# Antibody variants against hydrogenase maturation factor HypA

The target is HypA from Pseudomonadota: MSLTEGVVRILEDQAAEHGFTRVKTVWLEIGELSTVVPESMEFCFDAVARGNPLTEGAKLEIIRVPGTAWCMDCSKSVHVTSRVDLCPDCGGAKLAVTTGEEMRIKEMEVE

The starting Fv, numbered sequentially along each chain: VH: QITLKESGPTLVKPTQTLTLTCTFSGFKKRVHLGDSSWIRQPPGKALEWLALIYLDDDKKNNPSLKSRLTVTKDTSKNQVVLTMTNMDPVDTATYYCARDDAKDRKEYWGQGTLVTVSS VL: DIQMTQSPSSLSTSVGDRVTITCRASQGIKNFLAWYQQKPGKAPKLLIYEASKLASGVASRFSGSGSGTDFTFTISSLQPEDVATYFCQQKDYYGYTFGQGTKLEIK

Predicted complex (target, then binder):
Amino acid sequence: MSLTEGVVRILEDQAAEHGFTRVKTVWLEIGELSTVVPESMEFCFDAVARGNPLTEGAKLEIIRVPGTAWCMDCSKSVHVTSRVDLCPDCGGAKLAVTTGEEMRIKEMEVE
Amino acid sequence: QITLKESGPTLVKPTQTLTLTCTFSGFKKRVHLGDSSWIRQPPGKALEWLALIYLDDDKKNNPSLKSRLTVTKDTSKNQVVLTMTNMDPVDTATYYCARDDAKDRKEYWGQGTLVTVSS
Amino acid sequence: DIQMTQSPSSLSTSVGDRVTITCRASQGIKNFLAWYQQKPGKAPKLLIYEASKLASGVASRFSGSGSGTDFTFTISSLQPEDVATYFCQQKDYYGYTFGQGTKLEIK
């Protein structure tokens, strides 16, 4: 609920800045390394959006982002499935996550 | 229909800073708000992705050019701006801006602007 | 750094022919590959996304297949308007690297 309420708050802030009065669709990036379950987010969004003139009837679309990291030992990007993974190529622990932690609005259709 | 247009100088001298502006136009009553990208293509060579700026102003730059690139946007003017420092003749290219359209499963690209870097 | 290698670098063939272009990634990119068409003096146009899905408004003679490191782009029956350079792009790893392109001409 708090994450979903945060999304709606961002939509309200964007509406004030850009002068739109209705949100039709929100494309939300949820990274593979996030603990957020997409189905739970969709369910909560419907509940929080209901009764708000800005977001009533708005559709939430989820875009999954793969987990990747830079391996400092290999000097290359690798896929990771958790934030505590070791490098799948060399077994090293010096990884800097580059994608997969996202929880952001990527795109919206408004009117 | 949505269109993108790159504008800025077509000739710069080595070491100068390039500033390019991408202007979005043709908005209908229904507006897509989303990410913007910069891509370049040296004459006769491969496309090279330069940078992405997200709706929330977060950004990603091509690692090989990271320190030279700055991307900003001005939502009130429907503009995205690329700044690239310390230009060199090897940076001569056509520069494009582009935008994803998740709804229609397509990409909108500007027509590009050729920037020549020479003395 | 993911390198994308296309083959062939150029191709000359006849209207109605089947055209096949390949793209190889230097490491696995799952299905995160796009194909673009670029005509002289024009911006690239997205044809295929996620290795095999047609972009909106793209003719059905264009298709793509593959996953991992090896990808194929096909034009089932070449038309005169298909004269262009074709590029692949990986969209999996940061850097989002393009292939060097395949120039397609008609004999």

Every structure and binding outcome here comes from computation, not experiment.

## Step 1: VH D58W

The replacement VH D58W, in CDR-H2, leaves predicted binding essentially unchanged. The aspartate forms a salt bridge with target R104, whereas the tryptophan lies against that arginine. Aromatic rings suit the flat guanidinium group, so one interaction may compensate for the other. The parent sequence, meaning the best design so far, changes only when a step improves on it.

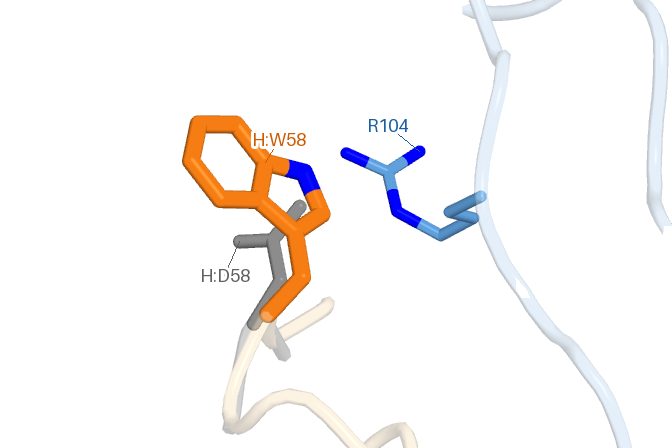
VH D58W beside target R104, with the old side chain gray, the new one orange and the target blue. Throughout, dashed lines are the polar contacts of just the one model drawn; the text goes by what most predictions agree on, which may be fewer bonds.

## Step 2: VH D100R

VH D100R, in CDR-H3, is predicted to weaken binding and is dropped. Both side chains only graze target K106 and E107, so the contacts explain little. A plausible cause is the arrival of a positive charge near the lysine.

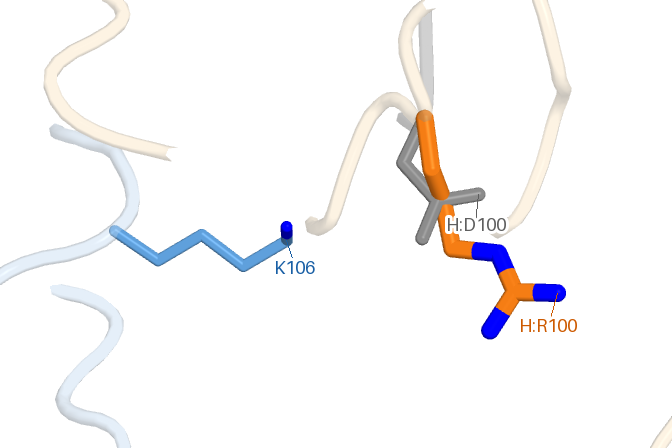
VH D100R with target K106.

## Step 3: VH R30L + VH L33W

With VH R30L + VH L33W in CDR-H1, predicted affinity stays about level. VH R30 skims target E109 and V110, while the leucine settles against E107 and E109. At VH position 33, tryptophan keeps the contact with target M108 and also reaches the helical Q14 and H18. This added packing brings no net benefit, and the pair is set aside.

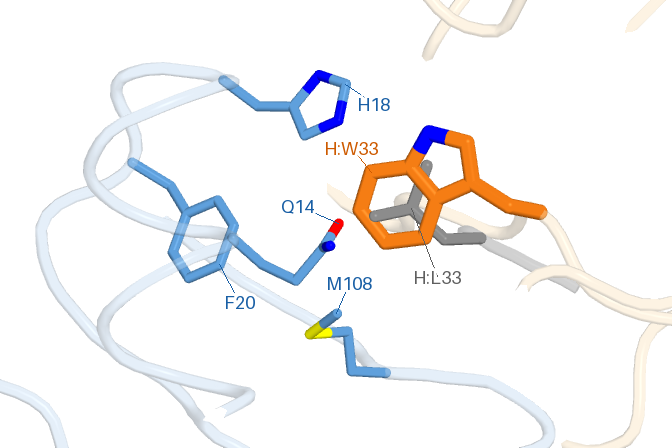
VH L33W with target Q14, H18, F20 and M108, the old binder superimposed on the new pose.

## Step 4: VH L33S

VH L33S is predicted to be harmless but no better, so leucine stays. Serine gives up packing against target M108, instead touching K106 and hydrogen bonding to the backbone of I105 and K106. Its own backbone also pairs with that of target K106. Elsewhere, VH H32 meets target E107, and VH K60 loses its hydrogen bond to the target T98 backbone. Polar bonds to this strand can apparently stand in for hydrophobic contact.

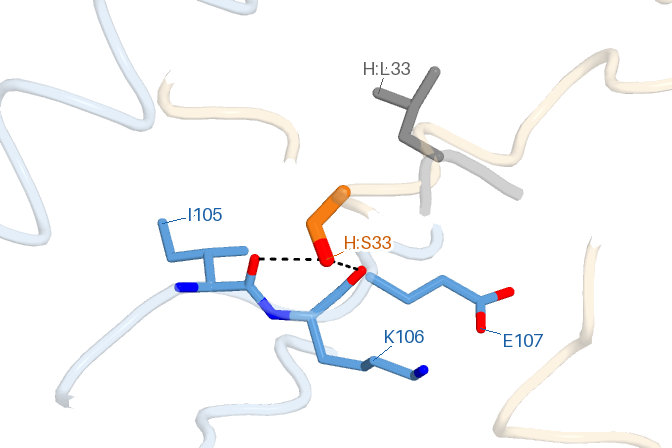
VH L33S with target I105, K106 and E107, the old binder superimposed on the new pose.

## Step 5: VH D101Y

Predicted affinity rises with VH D101Y in CDR-H3. The aspartate holds a negative charge close to target E107, itself negative. Tyrosine rests against that glutamate instead, and the VH K103 backbone gains a hydrogen bond to it. The likely explanation is that a repulsion gives way to useful contact. VH Y101 enters the parent sequence.

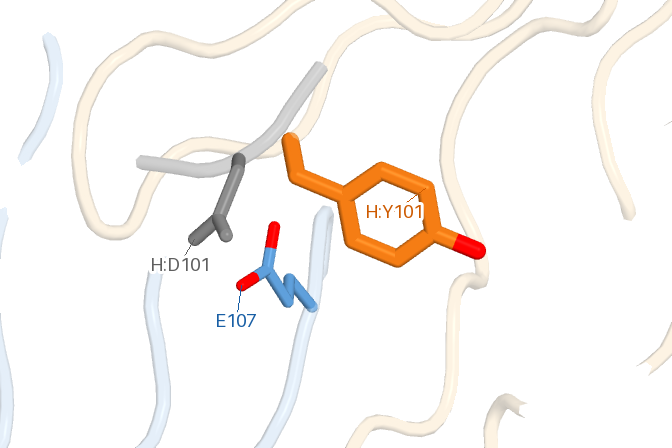
VH D101Y beside target E107.

## Step 6: VL Q27N + VL G28Y

VL Q27N + VL G28Y, in CDR-L1, reduces predicted binding and is discarded. Asparagine preserves the hydrogen bond to the target S77 backbone, and tyrosine, like glycine, hardly reaches target H79. In the other chain, the bond between the VH K103 backbone and target E107 disappears. The local contacts do not account for the decline, and neither replacement can be blamed alone.

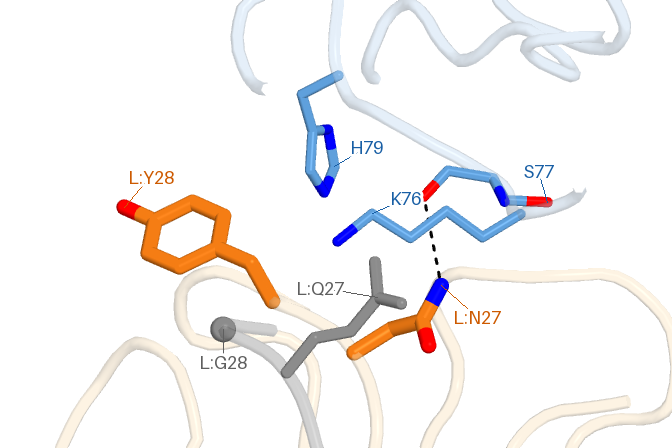
VL Q27N + VL G28Y with target K76, S77 and H79.

## Step 7: VL D92L

With VL D92L in CDR-L3, the modelled interaction gets stronger. Aspartate touches and hydrogen bonds to target H79, whereas leucine lies against target P66 and T68. VL Y93 also loses a hydrogen bond to target H79. The proline ring and threonine methyl offer a nonpolar surface, and covering it is probably worth more than those bonds. VL L92 is carried forward.

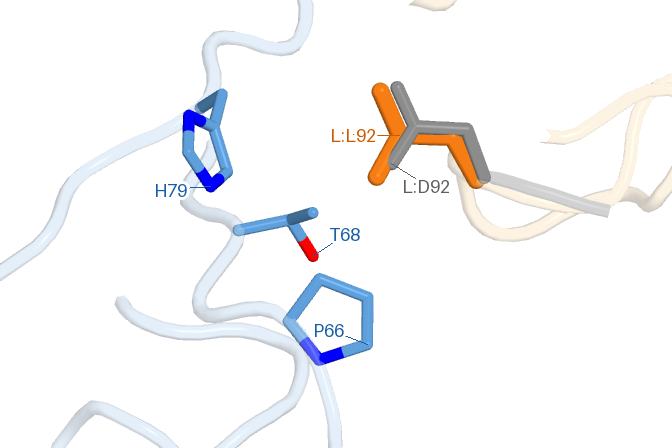
VL D92L with target P66, T68 and H79.

## Step 8: VH L55F + VL G95P

VH L55F + VL G95P improves predicted binding, and both join the parent sequence. Neither original residue has a lasting target contact. The new phenylalanine in CDR-H2 only brushes target Q14, and the proline in CDR-L3 makes no persistent contact.

The gains appear elsewhere: VH V31 meets target H18, VL Y94 meets target T99, and VH K60 forms the hydrogen bond to the target T98 backbone also seen in the starting design. Proline may restrict its loop, or phenylalanine may reposition its neighbors, but their contributions cannot be separated.

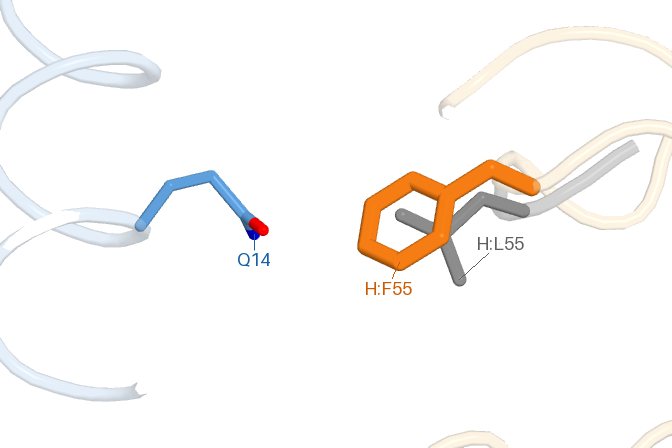
VH L55F near target Q14.

## Step 9: VH K29R

Predicted binding is unchanged by VH K29R in CDR-H1, and lysine remains. Either residue pairs its backbone with that of target V110. This bond uses no side-chain atoms, which probably explains why a conservative exchange matters so little.

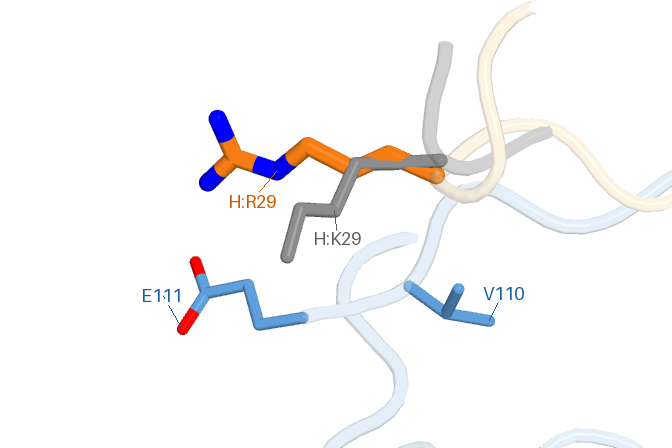
VH K29R with target V110 and E111.

## Step 10: VL K30F

VL K30F, in CDR-L1, is predicted to be neutral and is not adopted. The phenyl ring leans on target H79 as the lysine does, suggesting that this contact needs no charge. A salt bridge that the parent sequence now makes between VH R30 and target E107 is lost without evident net cost.

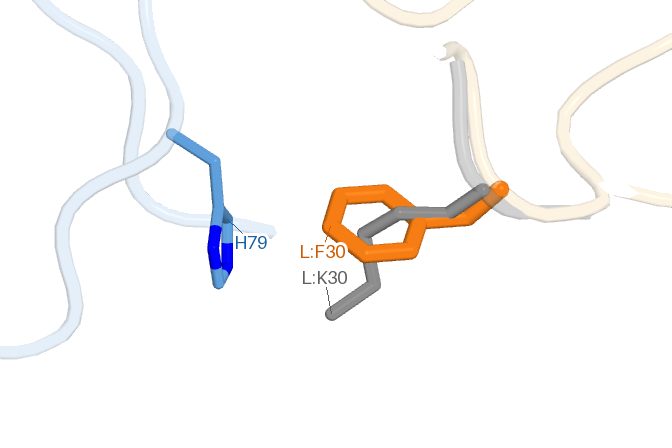
VL K30F beside target H79.

## Step 11: VH A102V

The modelled interaction is about as strong with VH A102V, in CDR-H3, as without it. Alanine sits against target W27 and K106 and hydrogen bonds through its backbone to E107. Valine retains all this and adds packing against target I63 and E107, but the VH R30 salt bridge to target E107 is lost. These changes may cancel, or each may matter little. Alanine stays.

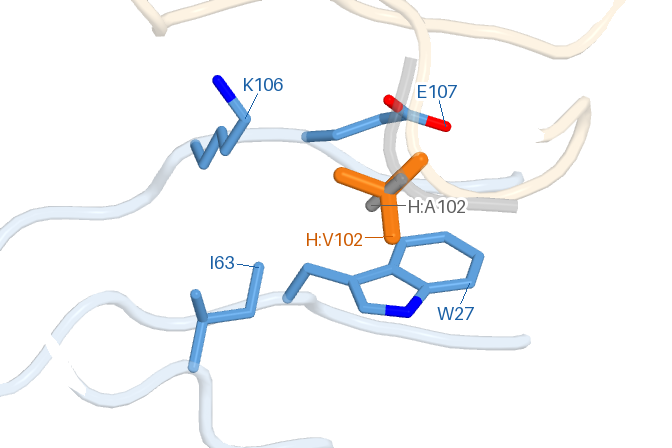
VH A102V among target W27, I63, K106 and E107.

## Step 12: VH F55M

VH F55M leaves predicted affinity about where it was, so phenylalanine is retained. Its glancing contact with target Q14 disappears, and methionine finds no stable substitute. An aromatic ring therefore seems unnecessary here.

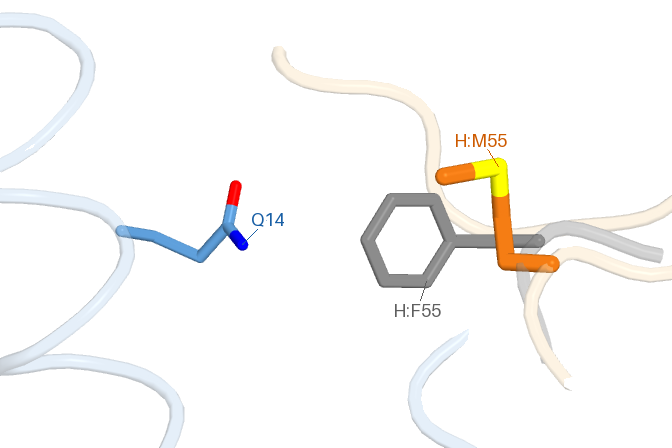
VH F55M with target Q14.

## Step 13: VL Y94Q

VL Y94Q, in CDR-L3, is predicted to be neither helpful nor harmful, and the parent sequence stands. Tyrosine covers target T98 and T99, while glutamine only skims these and S77. That aromatic packing appears to contribute little.

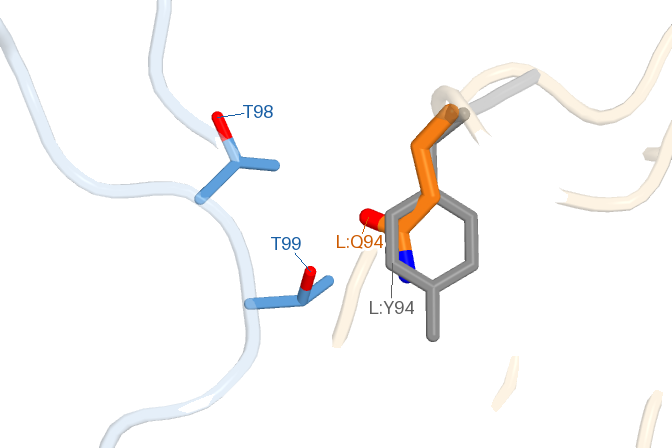
VL Y94Q with target T98 and T99.

## Step 14: VL K30R

With VL K30R, predicted binding holds steady, and lysine is again kept. Arginine maintains the packing against target H79 and adds a hydrogen bond to it. Since lysine, phenylalanine and arginine fare alike, simple contact with the histidine may be sufficient.

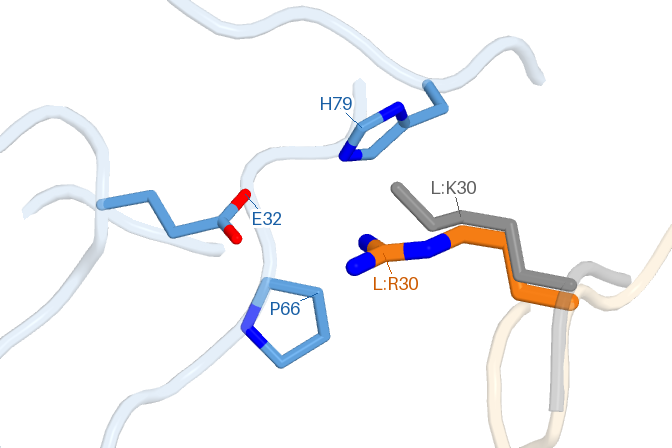
VL K30R with target E32, P66 and H79.

## Step 15: VH R30F

VH R30F makes no clear difference to predicted affinity and is left out. The salt bridge with target E107 gives way to a ring resting on target E109. As in step 1, packing seems able to replace a charge pair.

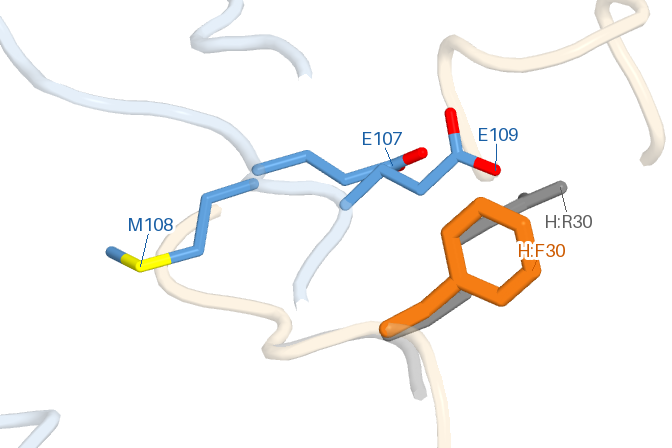
VH R30F with target E107, M108 and E109.

## Step 16: VH D100Q

VH D100Q leaves predicted binding unchanged, so aspartate stays. In the current parent sequence it forms a salt bridge with target K106, whereas glutamine hydrogen bonds to that residue through the backbone. Together with step 2, this suggests that a negative charge is optional here and a positive one unwelcome.

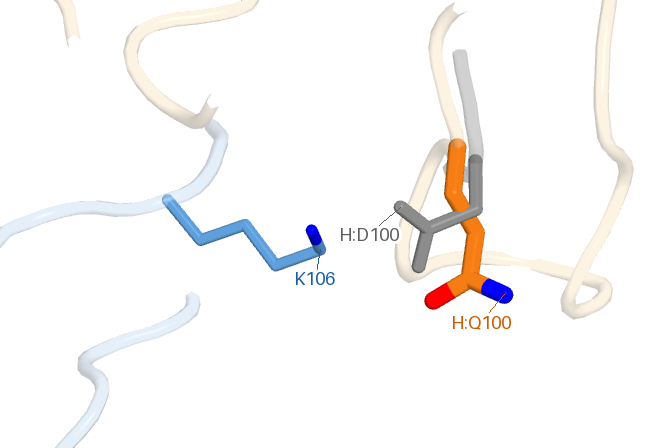
VH D100Q beside target K106.

## The final design and what HypA favors

The best design is that of step 8, carrying VH L55F + VH D101Y + VL D92L + VL G95P. Its predicted binding is far better than that of the starting Fv, and its interface is modelled with confidence.

Its sequence is: VH: QITLKESGPTLVKPTQTLTLTCTFSGFKKRVHLGDSSWIRQPPGKALEWLALIYFDDDKKNNPSLKSRLTVTKDTSKNQVVLTMTNMDPVDTATYYCARDYAKDRKEYWGQGTLVTVSS VL: DIQMTQSPSSLSTSVGDRVTITCRASQGIKNFLAWYQQKPGKAPKLLIYEASKLASGVASRFSGSGSGTDFTFTISSLQPEDVATYFCQQKLYYPYTFGQGTKLEIK

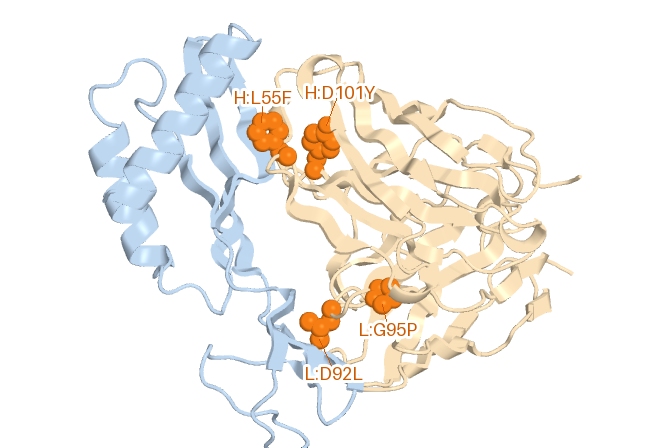
The whole final complex, with HypA pale blue, the Fv pale orange and the side chains that differ from the start as orange spheres.

The predictions favor a binder that follows the target strand from R104 to V110. VH K29, V31, L33 and G34 pair with it backbone to backbone, which may explain why CDR-H1 tolerates varied side chains. VH Y54, D56 and D58 surround target R104, while VH A102 and K103 cover target W27, the lysine also pairing with target E109. Elsewhere, VL F32, L92 and Y93 cover target P66, T68, S77 and V78, and VL K30 meets target H79.

The clearest predicted preferences are an uncharged residue such as tyrosine at VH position 101, against target E107, and a hydrophobic one such as leucine at VL position 92, against target P66 and T68. VL P95 is favored in combination with phenylalanine or methionine at VH position 55.

The predictions argue against like charges facing each other, as with aspartate at VH position 101 or arginine at VH position 100, and against VL Q27N + VL G28Y. Extra bulk or hydrogen bonding at positions that already fit brings no predicted gain.